# Designing a minibinder for an HTH marR-type domain-containing protein

The target is an HTH marR-type domain-containing protein.

Target sequence: MTRTYKEVINEMNRAYTELYILLFQDLKDEFGLTGQQESMLFHINLNENTTANHIATTFNISKSAVSQVLSKLEKQKMISKQVNPNNKREYFLTLGPNGSKYIERLSELDDVLIEKYFSKIDIEALQQMTDTLTKINKVILEEKQKALDCNE

Starting binder: MSLFIMLMKAQHYMKKKFSSDEFFDLMARLAELYEELKKSKSLEEAEFRLMKVLAKIMIQITSSKDSTDEIFKKVVKIIEDEYEKVKREQ

Backbone model:
């Protein structure tokens, strides 16, 4: 069987997409999150004392659109609001009980990935995957450096 | 939640939104940011800051009504802003 580099790369991308779906789709569906809701939840989890106004301003999204997403998340108990002591008309956003549960479920998947799935694969095969990716990264970086050097 | 999980999710959104050339450009920029972070930060801090950038990218992709080209420019700016911040902290 003769295959081109393009065909092999397309197969790799398809396999990655299938892996993503196998790992994540059921959990996202269980919690009923849209991509927009999930993205907002991750931002709130990672950014202490963020606010609706900060999100709207930073990402150039209308305040009403942000408020609508946050209201849905709050009703689902995915987030909570805390009054900003320095500006009483403003709320700091934090995870609510169900948001914390979703993040915990994702954290448990980290453990499952190794113990349930990856441990079933020959470690030499996983190392070969790592070595191949490292080699690809090196080629990309070297080609980028050559382009920079030619601009001198 | 680990950098691995966040990266898989952010890559999923970026692959759906952008062309292959744009996707690889973003991945190269993220790799450069991560290497710069590791020069002066603990591994834990470097991963945490990269995850924050990934979350910002995902918001931009999922919540903006701008054209794909404008969203791409904003995503590049998110990465560049963190890179410049890391340089100033050195």
């Amino acid at each position: 069987m003769t295959r081109t580099y393009k065909e092999v790369i397309n197969e790799m991308n398809r396999a990655y997409t299938e892996l993503y779906i196998l790992l994540f789709q059921d959990l996202k569906d269980e919690f009923g999150l849209t991509g927009q809701q999930e993205s907002m939840l991750f931002h709130i989890n990672l950014n202490e004392n963020t606010t609706a106004n900060h999100i709207a301003t930073t990402f150039n999204i209308s305040k009403s659109a942000v408020s609508q997403v946050l209201s849905k998340l709050e009703k689902q108990k995915m987030i909570s609001k805390q009054v900003n002591p320095n500006n009483k008309r403003e709320y700091f956003l934090t995870l609510g009980p169900n948001g914390s549960k979703y993040i915990e479920r994702l954290s448990e998947l980290d453990d499952v990935l190794i113990e349930k799935y990856f441990s079933k694969i020959d470690i030499e095969a996983l190392q070969q995957m790592t070595d191949t990716l490292t080699k690809i990264n090196k080629v990309i970086l070297e080609e980028k450096q050559k382009a920079l050097d030619c601009n001198e | 939640m680990s950098l691995f999980i966040m990266l898989m999710k952010a890559q999923h959104y970026m692959k759906k939104k952008f062309s292959s050339d744009e996707f690889f450009d973003l991945m190269a920029r993220l790799a450069e940011l991560y290497e710069e972070l590791k020069k002066s930060k603990s591994l834990e801090e470097a991963e945490f800051r990269l995850m924050k950038v990934l979350a910002k990218i995902m918001i931009q992709i999922t919540s903006s009504k701008d054209s794909t080209d404008e969203i791409f420019k904003k995503v590049v700016k998110i990465i560049e802003d963190e890179y410049e911040k890391v340089k100033r902290e050195q």

Every structure and every change in binding described here is a computer prediction, not a measurement.

## The first helix and the binder's N-terminus

The first design makes the edit K9I. The binder's Lys9 lies against the target's Tyr20, Phe24, Phe42 and Leu106 and forms a salt bridge with Glu38. The K9I variant is predicted to gain affinity. Ile9 gives up the salt bridge and Tyr20 but keeps Phe24, Phe42 and Leu106, greasy neighbours that probably suit a hydrocarbon better than a charge. This design becomes the incumbent, the best so far and the base for further edits.

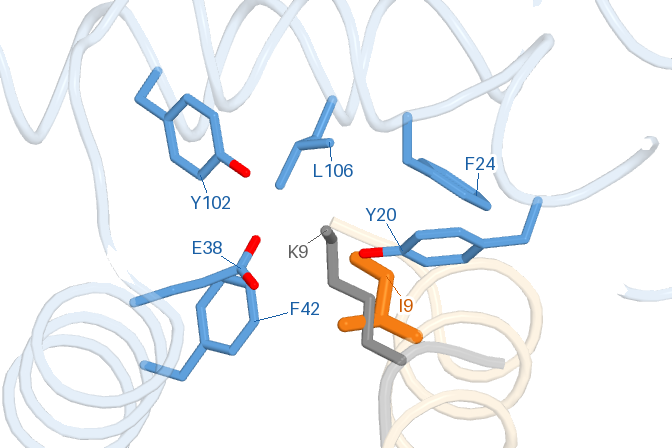
K9I, with the old side chain in gray, the new one in orange and target residues, including Phe24, Glu38, Phe42 and Leu106, in blue. Throughout, dashed lines are the polar contacts of just the one model drawn; the text goes by what most predictions agree on, which may be fewer bonds.

Next come F4W, I5E and L7P. The binder's Phe4 touches the target's Leu113 and Phe118, Ile5 meets Phe24, Leu106, Leu109 and Asp110, and Leu7 only grazes Tyr16. The combination is predicted to be highly unfavorable for binding, and no reliable complex emerges. A carboxylate among leucines, a proline inside a helix and an oversized ring are all plausible culprits.

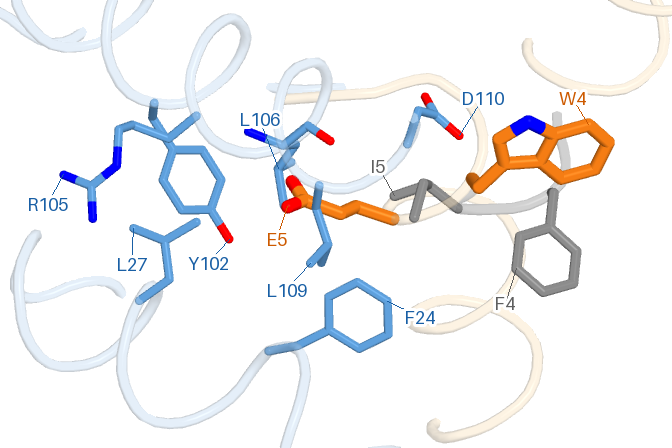
I5E and F4W, laid onto the incumbent's pose near the target's Phe24, Leu106, Leu109 and Asp110.

Another design combines M1A, F4E and Q60M. The binder's Met1 rests on the target's Phe42 and Leu106, Phe4 on Leu113 and Phe118, and Gln60 on Phe59. Predicted binding worsens sharply, again without a trustworthy placement. Shortening one nonpolar side chain and charging another may strip the N-terminus of its grip.

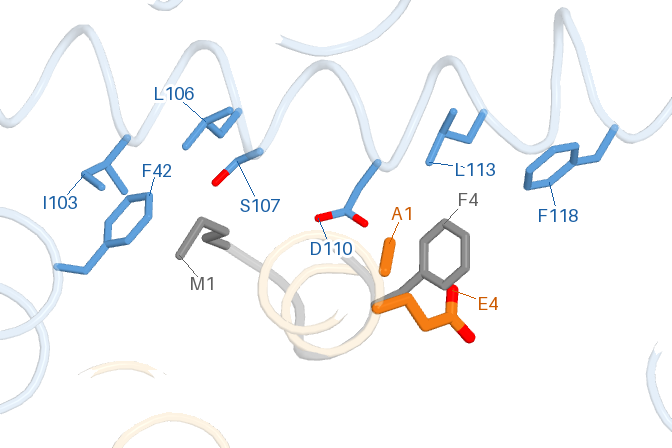
M1A and F4E, laid onto the incumbent's pose beside the target's Phe42, Leu106, Leu113 and Phe118.

## The third helix and the target's Ser39

I59T edits a binder isoleucine that sits against the target's Ser39, His43 and Phe59. This edit alone is expected to make the binder bind far worse, and its position on the target becomes uncertain. Threonine keeps the branched shape but brings a hydroxyl, which this site probably cannot satisfy.

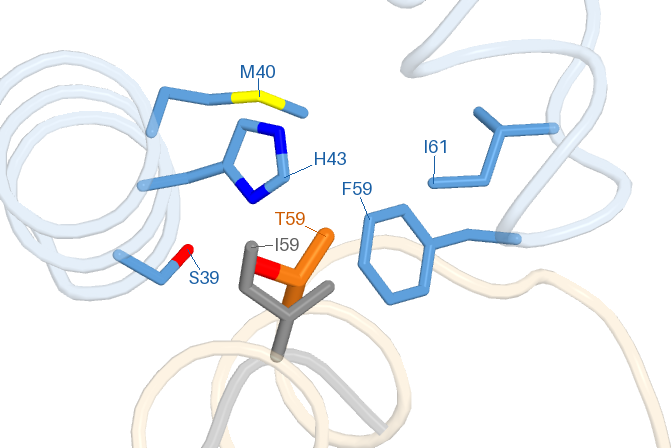
I59T among the target's Ser39, Met40, His43 and Phe59.

The following design pairs I59V, at that same site, with F48H, which replaces a binder ring lying on the target's Leu46. According to the structural model, the pair increases binding. Val59 keeps isoleucine's partners and adds Met40, while His48 hardly reaches Leu46. Valine is about the size of threonine, suggesting that polarity was the earlier problem, though neither edit can take sole credit here. Both pass into the new incumbent.

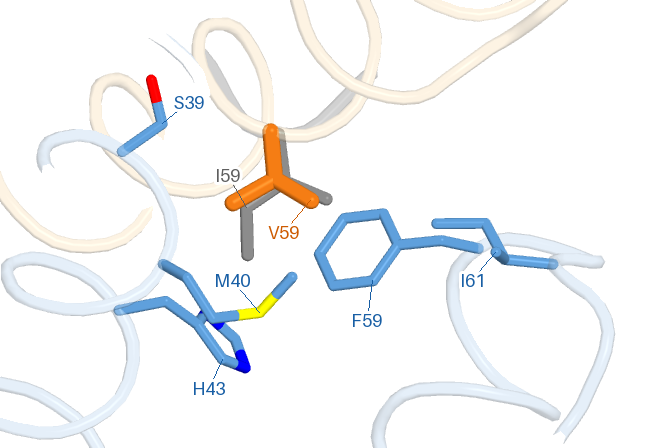
I59V with the target's Ser39, Met40, His43 and Phe59.

H48T and T62V follow. The binder's His48 skims the target's Leu46, and Thr62 lies on Gly35 and Gln36 while hydrogen bonding to Ser39. With these edits, predicted binding weakens. Thr48 has no lasting partner, Val62 loses Ser39, and the binder's Met58 lets go of that serine too. The missing hydroxyl at position 62 is a likely contributor.

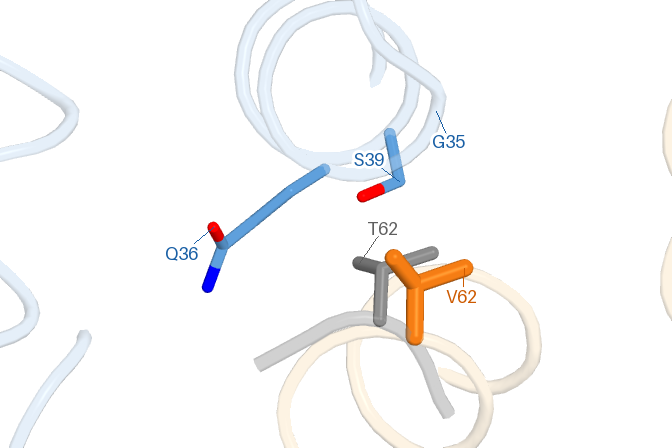
T62V next to the target's Gly35, Gln36 and Ser39.

K52R changes a binder lysine that leans on the target's Leu46. The variant is predicted to keep roughly the incumbent's affinity. Arg52 leans on the same leucine, apparently offering nothing important that lysine lacks, so Lys52 stays.

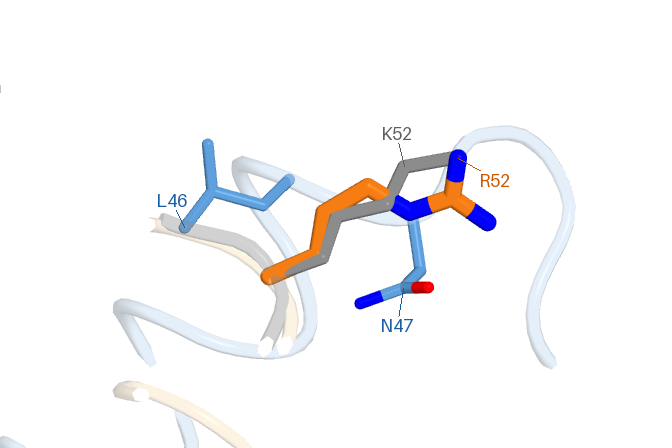
K52R beside the target's Leu46 and Asn47.

## Across the first and third helices

H12M and Q60Y replace the binder's His12, which lies on the target's Tyr20, and Gln60, which brushes Phe59. The pair is unfavorable for binding in the prediction. Met12 spreads over Tyr16, Thr17 and Tyr20, and Tyr60 meets Phe59 and hydrogen bonds to the backbone of Thr58. However, the binder's Lys56 loses His43 and Met58 loses packing against Ser39, so the new contacts may come at the expense of the third helix's fit.

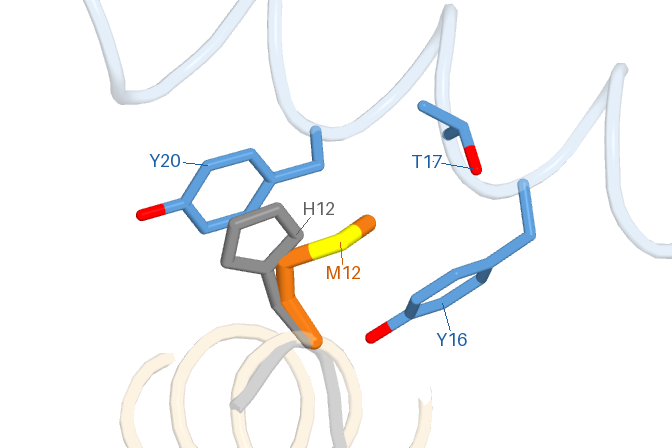
H12M facing the target's Tyr16, Thr17 and Tyr20.

Y13L comes with V59L. The binder's Tyr13 covers the target's Gly35 and hydrogen bonds to Glu38, while Val59 sits among Ser39, Met40, His43 and Phe59. Modelled binding worsens greatly. Leu59 keeps the same partners, but Leu13 only grazes Ser39, and the first helix loses contacts with Leu19, Leu106 and Leu113. Removing the tyrosine's hydrogen bond may loosen that helix, although leucine's shape at 59 could also matter.

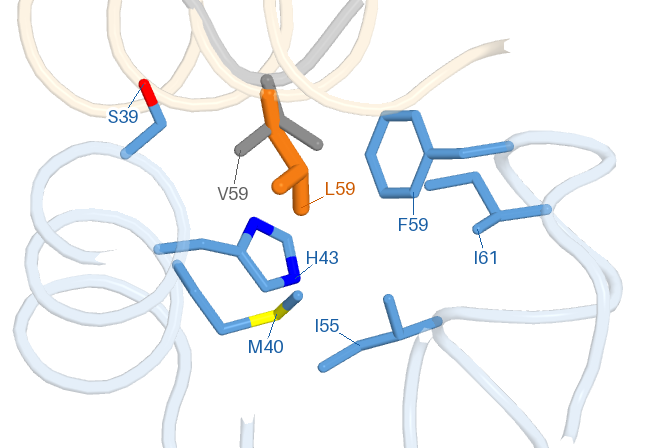
V59L surrounded by the target's Ser39, Met40, His43 and Phe59.

The next edits are M58N and Q60L. The binder's Met58 presses on the target's Ser39 and Phe42, with a backbone hydrogen bond to the serine, while Gln60 is at the edge of Phe59. Together they should make the binder bind much worse, the model predicts. Leu60 settles on Phe59, but Asn58 scarcely reaches either of methionine's partners. A short, polar amide is probably a poor cover for Phe42.

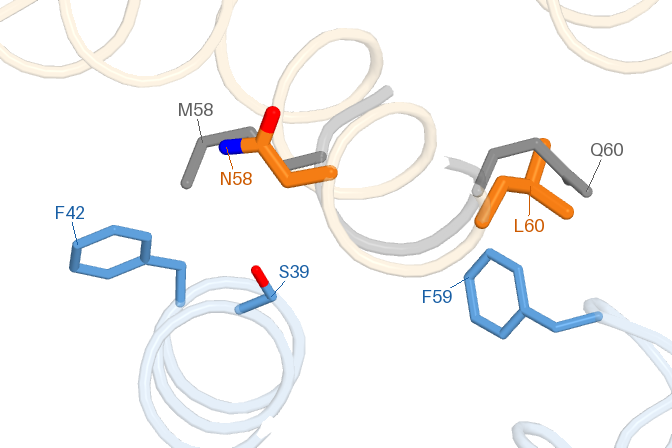
M58N and Q60L with the target's Ser39, Phe42 and Phe59.

## The N-terminus and neighbouring helices

M1E and S2N alter the binder's tip. Met1 touches the target's Phe42 and Leu106 and bonds through its backbone to Ser107, and Ser2 hydrogen bonds to Asp110. The structural model indicates a large decrease in binding. Asn2 preserves the bond to Asp110, whereas Glu1 abandons methionine's site and only brushes Leu46. That points to the loss of a nonpolar anchor at position 1.

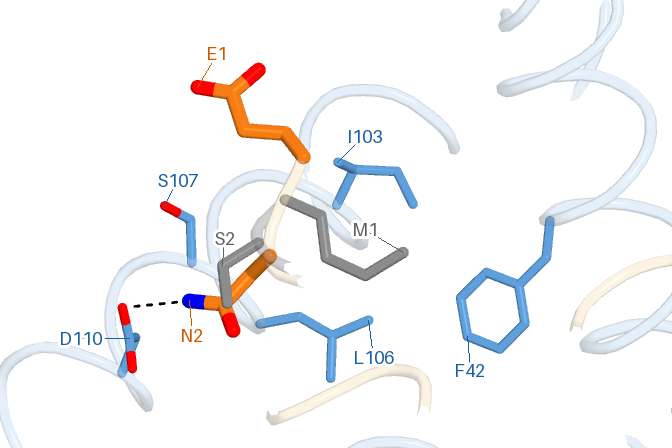
M1E and S2N near the target's Phe42, Leu106, Ser107 and Asp110.

S2T, Y13V and M51W arrive together. The binder's Ser2 bonds to the target's Asp110, Tyr13 to Glu38, and Met51 rests on Leu46. With this trio, computed binding weakens drastically, leaving no dependable structure to inspect. Valine cannot supply the tyrosine's hydrogen bond and tryptophan may crowd Leu46, but the effects cannot be separated.

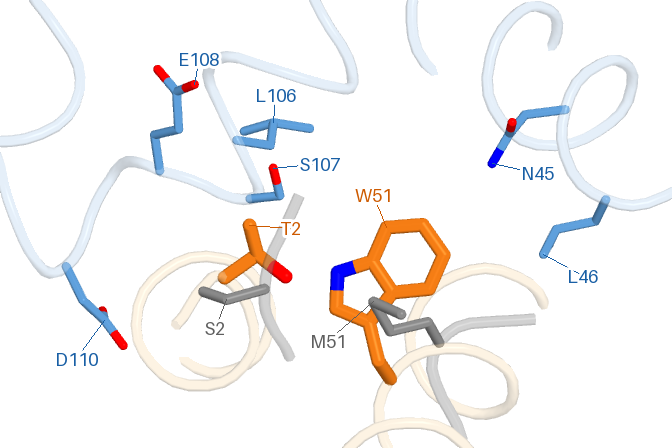
S2T and M51W, with the target's Asp110 and Leu46 among the residues drawn.

I5L and F24M make two nonpolar swaps. The binder's Ile5 contacts the target's Phe24, Leu106, Leu109 and Asp110, while the binder's own Phe24, on its second helix, touches the target's Ile9. This variant is expected to lose affinity. Leu5 retains only Leu109, and Met24 finds no stable partner. Shape seems to matter here as well as hydrophobicity.

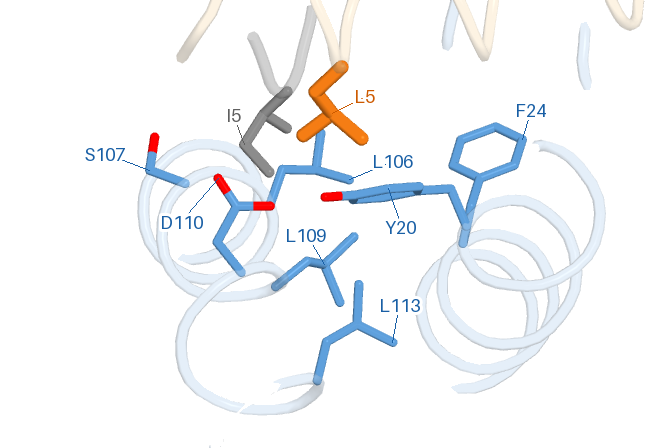
I5L beside the target's Phe24, Leu106, Leu109 and Asp110.

## The rim of the interface

Q11A, K15M and S63M replace polar binder residues. Gln11 hydrogen bonds to the target's Tyr16, Lys15 bonds to Asn13 and lies on Tyr16, and Ser63 bonds to Gln36 and touches Ile61. The set is predicted to be favorable for binding. Ala11 and Met15 both rest on Tyr16, Met15 also meets Asn13, and Met63 extends across Gln36, Met40, Ile61, Ala65 and Val69. Burying more nonpolar surface plausibly outweighs the lost hydrogen bonds, though no edit is tested alone. All three enter the new incumbent.

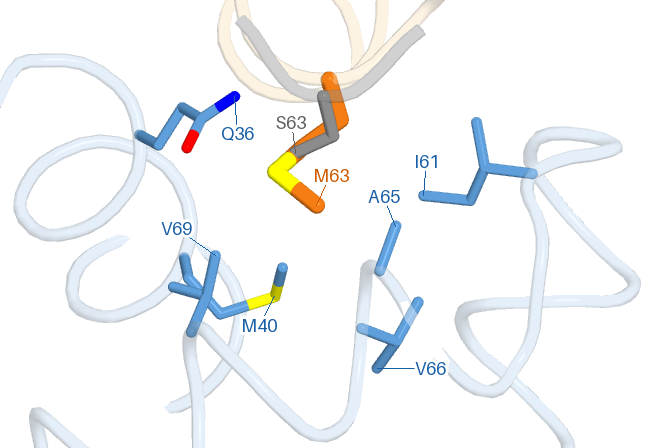
S63M with the target's Gln36, Met40, Ile61, Ala65 and Val69.

R29L removes a binder arginine that sits close to another positive charge, the target's Lys144. Predicted binding holds about level. Leu29 makes no persistent contact, and the repulsion it relieves was probably weak on this exposed edge. The incumbent keeps Arg29.

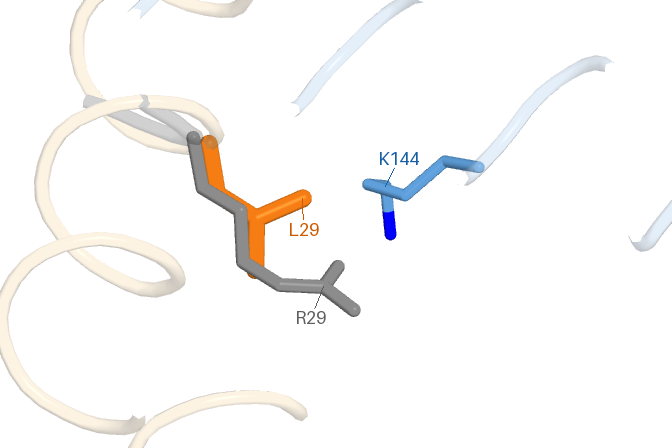
R29L near the target's Lys144.

R29W revisits that arginine, alongside I5H. The binder's Ile5 now touches the target's Phe24, Leu106, Leu109, Asp110 and Leu113. In the model, these edits make the binder bind worse. Trp29 lies against Lys144, but His5 holds only Phe24 and Leu106. Since position 29 tolerated leucine, the more polar ring at position 5 is the likelier cause.

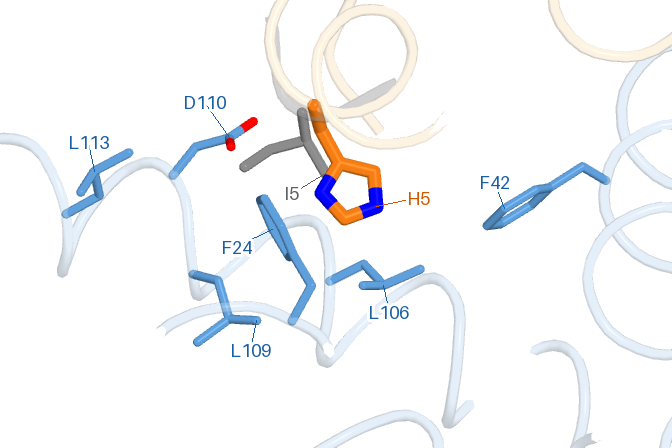
I5H among the target's Phe24, Leu106, Leu109 and Leu113.

M8I, F24N and R29K span two binder helices. Met8 reaches the target's Leu19, Leu23 and Phe24 and makes a backbone bond to Tyr16, the binder's Phe24 touches the target's Ile9 and Ile136, and Arg29 neighbours Lys144. By the model's account, the combination decreases binding. Ile8 meets only Tyr20 and Phe24, Asn24 trades its packing for a hydrogen bond to Asn13, and Lys29 has no regular partner. Lost nonpolar contact at 8 and 24 is a reasonable explanation.

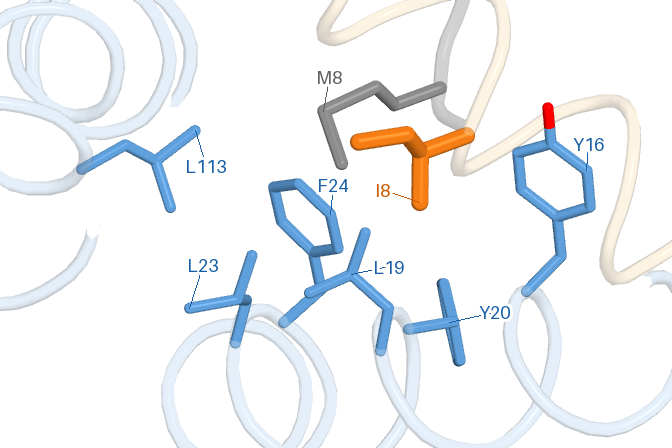
M8I with the target's Tyr16, Leu19, Tyr20, Leu23 and Phe24.

K52S shortens the binder lysine resting on the target's Leu46. With K52S, predicted binding holds about steady. Ser52 hydrogen bonds to Asn47, and the binder's His48 picks up Leu46. As arginine was also tolerated, this position appears undemanding. The incumbent is unchanged.

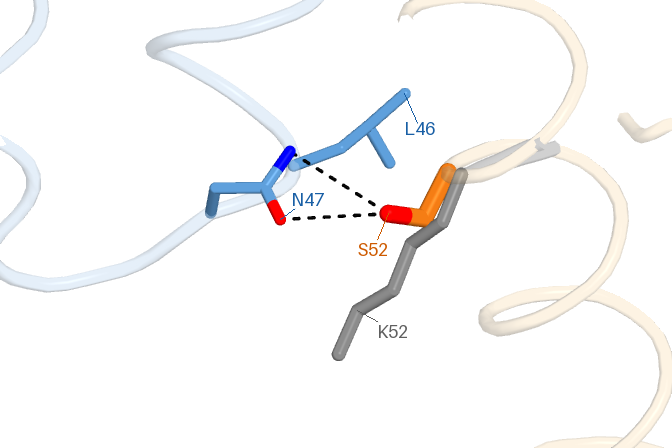
K52S beside the target's Leu46 and Asn47.

## What this target wants from a binder

The best design overall carries K9I, Q11A, K15M, F48H, I59V and S63M. It is predicted to bind far better than the start, with a confidently modelled interface.

Final binder: MSLFIMLMIAAHYMMKKFSSDEFFDLMARLAELYEELKKSKSLEEAEHRLMKVLAKIMVQITMSKDSTDEIFKKVVKIIEDEYEKVKREQ

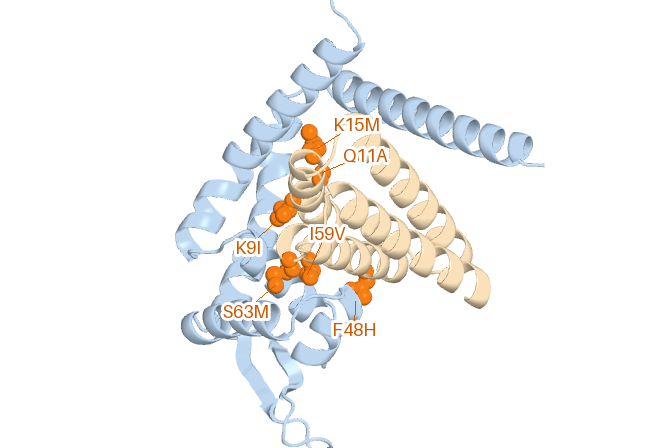
The whole final complex, with the target in pale blue, the binder in pale orange and side chains that differ from the start as orange spheres.

The predictions favor a nonpolar face built from the binder's Met1, Phe4, Ile5, Met8 and Ile9, covering the target's Phe24, Phe42, Leu106, Leu113 and their neighbours. On the third helix, they favor methionine at 58 against Phe42, a compact branched hydrocarbon at 59 against His43 and Phe59, and a long nonpolar side chain at 63 reaching Ala65 and Val69. The best design also has alanine and methionine at 11 and 15 over the target's Tyr16, and phenylalanine at 24 against its Ile9 and Ile136.

Some polar contacts look worth keeping: the binder's Ser2 with the target's Asp110, Tyr13 with Glu38, and Thr62 with Ser39. Binder positions 29 and 52 seem to allow some freedom.

The predictions discourage charges in the first helix's greasy patch, proline within that helix, and polar side chains at 58 or 59. Most edits were tested in groups, so the firmest single-position lessons are that the model prefers isoleucine to lysine at 9, even at the cost of a salt bridge, and strongly disfavors threonine at 59.